# Nanobody substitutions at the PRELID2 interface

The target was human PRELI domain-containing protein 2 (PRELID2).

Target sequence: MGVSVDVHQVYKYPFEQVVASFLRKYPNPMDKNVISVKIMEEKRDESTGVIYRKRIAICQNVVPEILRKSLSTLVILCWKKVSILKVPNIQLEEESWLNPRERNMAIRSHCLTWTQYASMKEESVFRESMENPNWTEFIQRGRISITGVGFLNCVLETFASTFLRQGAQKGIRIMEMLLKEQCGAPLAE

Starting nanobody, numbered sequentially along the chain like the target: EVQLVESGGGLVQPGGSLRLSCAASGFTFSSYNMYWVRQAPGKGLEWVSEISYRNSRTKYPDSVKGRFTISRDNAKNTLYLQMNSLRPEDTAVYYCARETSEYEFAMIQGKEPTWDERGQGTLVTVSS

All structures and effects on binding described here were predicted by computer, not measured.

## The CDR2 loop

The first design carried R57K in the nanobody's CDR2. The starting design had no reliably modelled pose, so Arg57 had no assignable partners. Predicted affinity was essentially unchanged, and the start remained the incumbent, the best design so far. Lys57 rested against target Met130. Exchanging one long, positive side chain for another probably altered too little to matter.

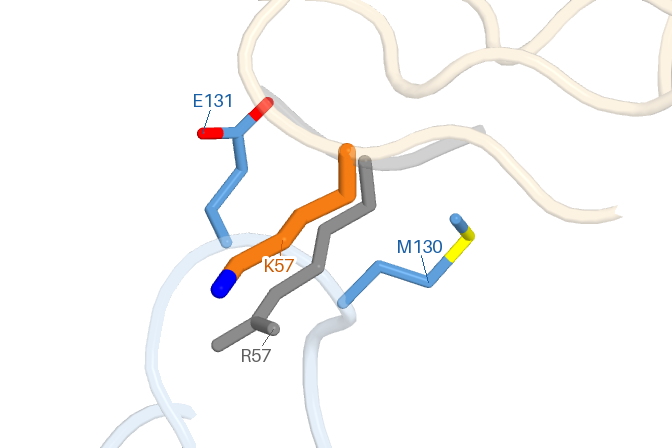
R57K near target Met130 and Glu131, with the old side chain in gray, the new one in orange and target residues in blue. These views use one predicted model apiece and draw its polar contacts as dashes; some don't hold up in repeat predictions, and the text doesn't count them.

S52R replaced a small CDR2 serine, whose contacts were likewise unknown, with a long, charged arginine. Predicted affinity fell, and Ser52 was kept. This design could not be placed on the target with confidence either, so no contact explained the decline.

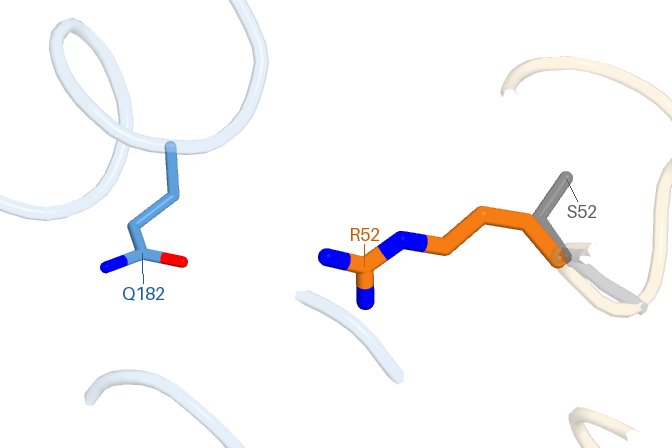
S52R near target Gln182, with the old binder laid onto the new pose.

R57A cut Arg57, still without defined partners, back to a methyl group. Predicted affinity rose sharply, and this design became the incumbent. Ala57 sat against Met130, in a loop of the target. Since lysine had also reached that methionine without benefit, the gain probably came from shedding length or positive charge, which could let CDR2 settle close to the loop.

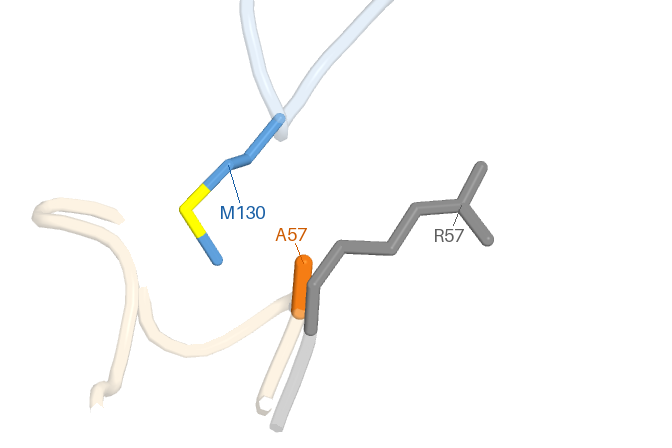
R57A beside target Met130.

## CDR3 and the target's strands

With Ala57 carried forward, T100Y changed a CDR3 threonine that lay against Arg141 on a target strand. Predicted affinity was far lower, and the substitution was dropped. The model no longer gave a dependable pose, suggesting that a tyrosine ring could not fit where the compact threonine had.

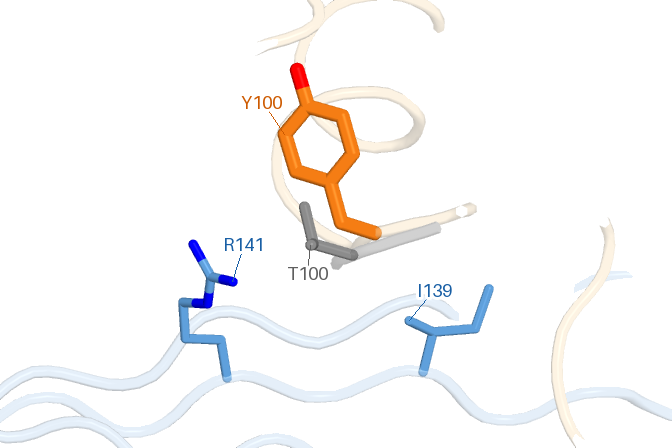
T100Y with target Ile139 and Arg141.

E104D shortened the binder's Glu104, a CDR3 residue that touched target Val125 and Arg127 and formed a salt bridge with the latter. The result was a fall in predicted affinity, so the incumbent stood. Asp104 kept the salt bridge and the Val125 contact but stopped packing against Arg127. Elsewhere, binder Thr100 left target Arg141, and binder Ser101 lost a hydrogen bond to the backbone of target Glu123. Because the charge was preserved, reach and contact surface seemed to be what aspartate lacked.

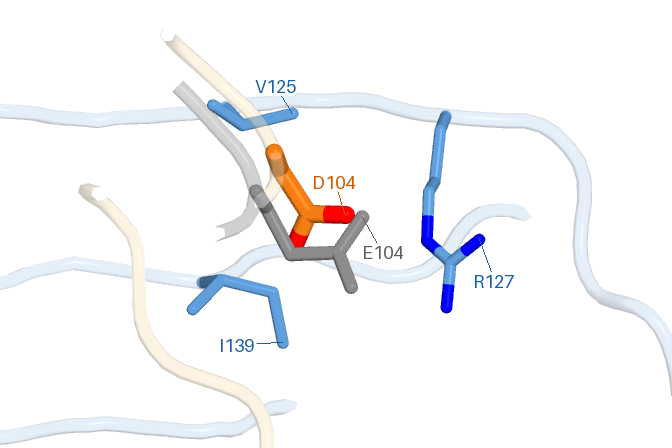
E104D among target Val125, Arg127 and Ile139.

## CDR2 and the Met130 loop

K59V altered CDR2 Lys59, which leaned on target Met130 while holding its positive charge near that of target Arg127. Predicted affinity fell steeply, and the lysine stayed. No trustworthy pose remained to show why. Relieving charge repulsion can help, but the short, branched valine may have been unable to replace the lysine's long hydrocarbon stem against the methionine.

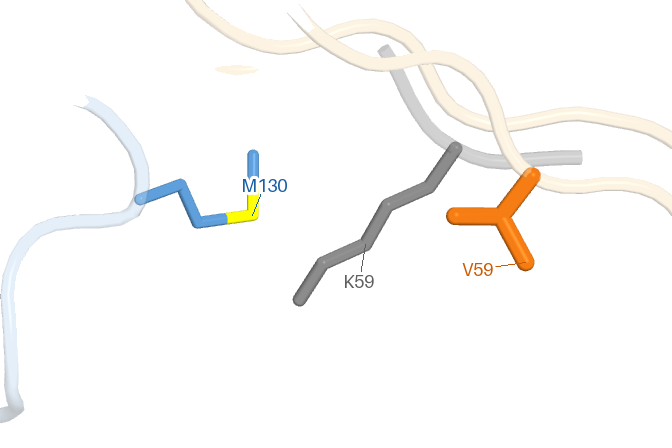
K59V with target Met130.

S52T added a methyl group to Ser52, which in the incumbent nestled against target Met130 and Glu131 and hydrogen-bonded to the glutamate. Predicted affinity was much lower, so serine was retained. The binding position became uncertain even though threonine still offered a hydroxyl, hinting that the site had little room for a branch.

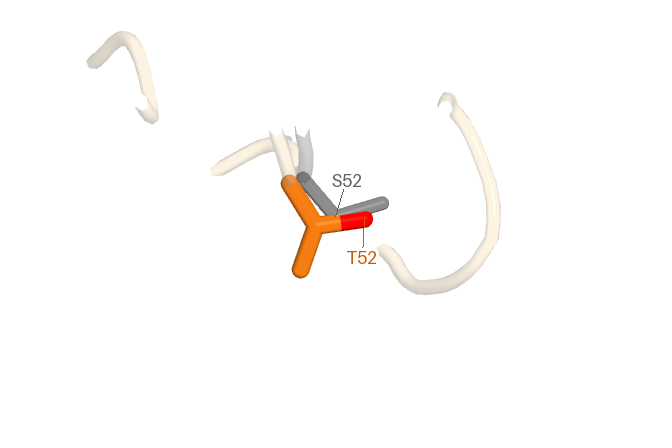
S52T, with the old binder laid onto the new pose and no target residue close enough to draw.

S52W put a large aromatic side chain in place of the same serine beside target Met130 and Glu131. This brought a large fall in predicted affinity and left the incumbent in place. Again there was no reliable pose. Arginine, threonine and tryptophan differ chemically but are all bigger than serine, making crowding the simplest inference.

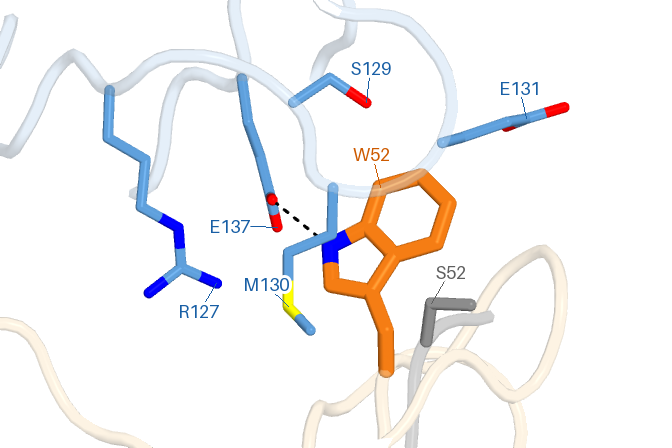
S52W with target Arg127, Ser129, Met130, Glu131 and Glu137.

## CDR3 around target Glu123 and Val125

E104W exchanged the binder's Glu104, with its Val125 contact and Arg127 salt bridge on the target, for tryptophan. Predicted affinity rose, making R57A/E104W the incumbent. Trp104 spread across the target's Asn104, Val125 and Arg127. Binder Tyr53 reached target Glu137, and new hydrogen bonds joined the binder's Ser56 backbone to target Glu131 and its Ser101 to target Glu123. The broad ring probably covered the strands well enough to outweigh the loss of salt bridges to Arg127, both here and from binder Glu50.

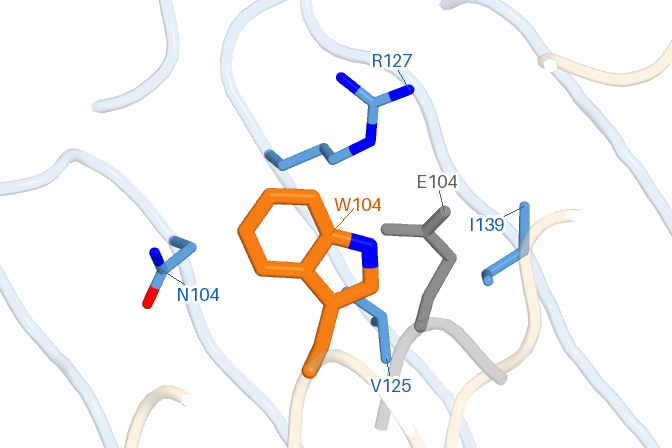
E104W among target Asn104, Val125, Arg127 and Ile139.

On that background, S101A removed the hydroxyl of CDR3 Ser101, which touched and hydrogen-bonded to target Glu123. Predicted affinity was slightly lower, and the design was set aside. Ala101 contacted target Glu123 and Ile139. The binder's neighboring Glu102 gained salt bridges to target Arg141 and Arg143 but also approached the like-charged Glu123, while the Ser56 backbone bond to target Glu131 disappeared. The new contacts may have nearly repaid the lost hydrogen bonding.

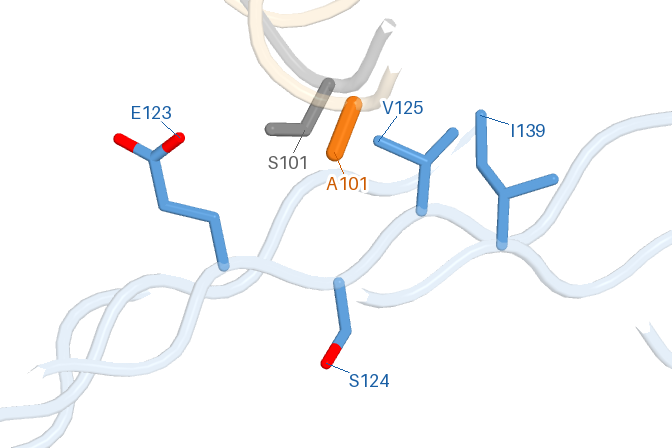
S101A with target Glu123, Ser124, Val125 and Ile139.

E117Y replaced a CDR3 glutamate that formed a salt bridge with target Arg141. Predicted affinity held about level, and the incumbent kept Glu117. Tyr117 found no lasting partner. In CDR1, however, the Ser31 backbone hydrogen-bonded to target Arg141, and Tyr32 traded target His8 for Asp6. These adjustments may have offset the loss, or the salt bridge may have contributed little, as is common for charges exposed to water.

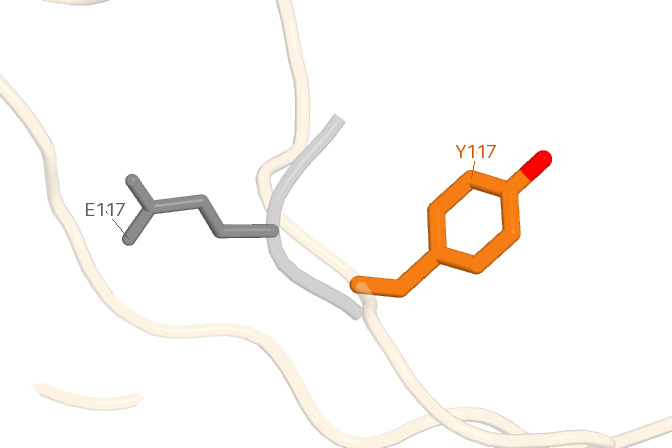
E117Y, with the old binder superimposed on the new pose and no target residue near enough to show.

S101P returned to Ser101 and its hydrogen bond with target Glu123, this time introducing proline. Predicted affinity was higher, and the substitution joined R57A/E104W in the incumbent. Pro101 pressed against target Glu123 and Arg141. Binder Tyr32 gained a hydrogen bond to target Asp6, and binder Ser56 and Ala57 closed on target Glu131, although Ser52 lost its hydrogen bond there. Alanine had also removed the hydroxyl without helping, so the benefit plausibly came from proline's ring, which restricts the backbone and may have held CDR3 in a suitable shape.

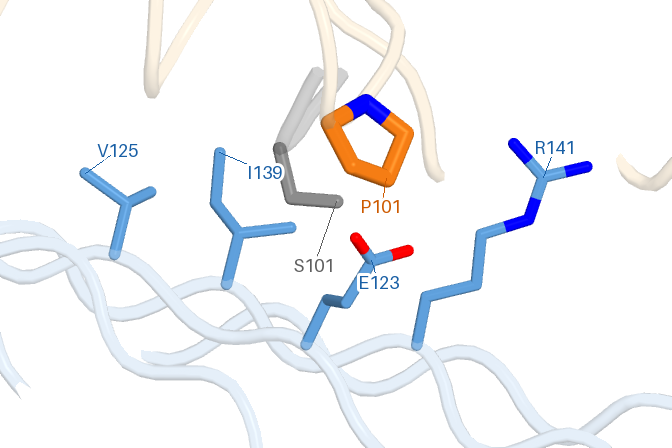
S101P with target Glu123, Val125, Ile139 and Arg141.

Y103E placed a negative charge at CDR3 Tyr103, which only grazed target Arg127. Predicted affinity fell, and the tyrosine was kept. Glu103 made no persistent contact with that arginine or any other target residue, and the nanobody shifted. Binder Glu50 paired with target Arg127, but binder Tyr32, Tyr53 and Ser56 lost interactions with target Asp6, His8 and Glu131, respectively. The tyrosine's own contact hardly explained the result; it may have supported the loop's shape.

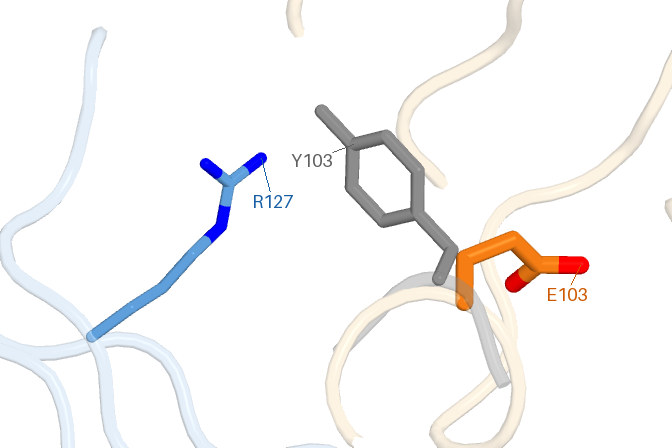
Y103E with target Arg127.

W104K substituted lysine for the binder's Trp104, which in the proline-containing incumbent lay over target Glu123, Ser124, Val125 and Ile139. Predicted affinity fell a long way, and tryptophan was retained. Lys104 touched the target's Asn104 and Val125 in a displaced pose, and binder Arg54 lost its salt bridge to target Glu131. A thin, flexible chain probably could not replace the ring's surface, and positive charge may have been unwelcome near target Arg127.

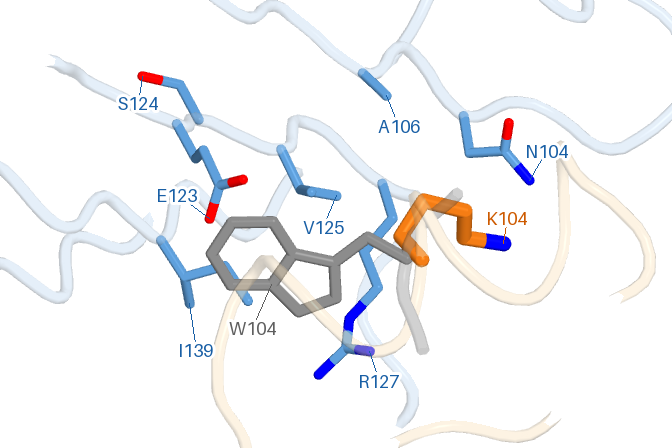
W104K with target Asn104, Ala106, Glu123, Ser124, Val125, Arg127 and Ile139.

## The whole interface

The best design overall was R57A/S101P/E104W, with a confidently modelled interface and far higher predicted affinity than the start.

Final sequence: EVQLVESGGGLVQPGGSLRLSCAASGFTFSSYNMYWVRQAPGKGLEWVSEISYRNSATKYPDSVKGRFTISRDNAKNTLYLQMNSLRPEDTAVYYCARETPEYWFAMIQGKEPTWDERGQGTLVTVSS

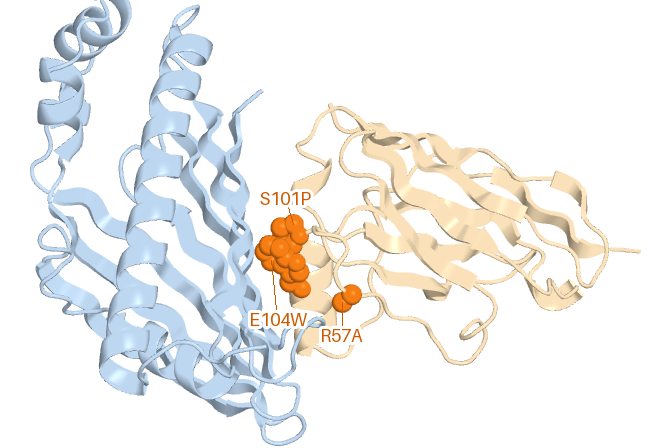
The final complex, with the target in pale blue, the binder in pale orange and the side chains that differ from the start as orange spheres.

In this model, CDR3 covered the target's strands. Alongside Pro101 and Trp104, binder Phe105 and Ile108 lay on a patch around target Trp97 and Ala106, and binder Glu99 paired with target Arg127. CDR2 gathered around target Met130 and Glu131, while CDR1 residues Ser31, Tyr32 and Asn33 hydrogen-bonded to target His8, Asp6 and Glu137, respectively. Binder positions 99, 105 and 108 and CDR1 were never varied, so their importance rested on modelled contacts alone.

Against the strands, the predictions favored a broad aromatic side chain at binder position 104, a rigid proline at 101, and retention of compact Thr100 and aromatic Tyr103. Against the Met130 loop, they favored small residues, Ala57 and Ser52, together with the long side chain of Lys59. Position 117 tolerated either glutamate or tyrosine. They disfavored added bulk at 52 or 100, valine at 59, glutamate at 103, long positive side chains at 57, and charged residues in place of the ring at 104.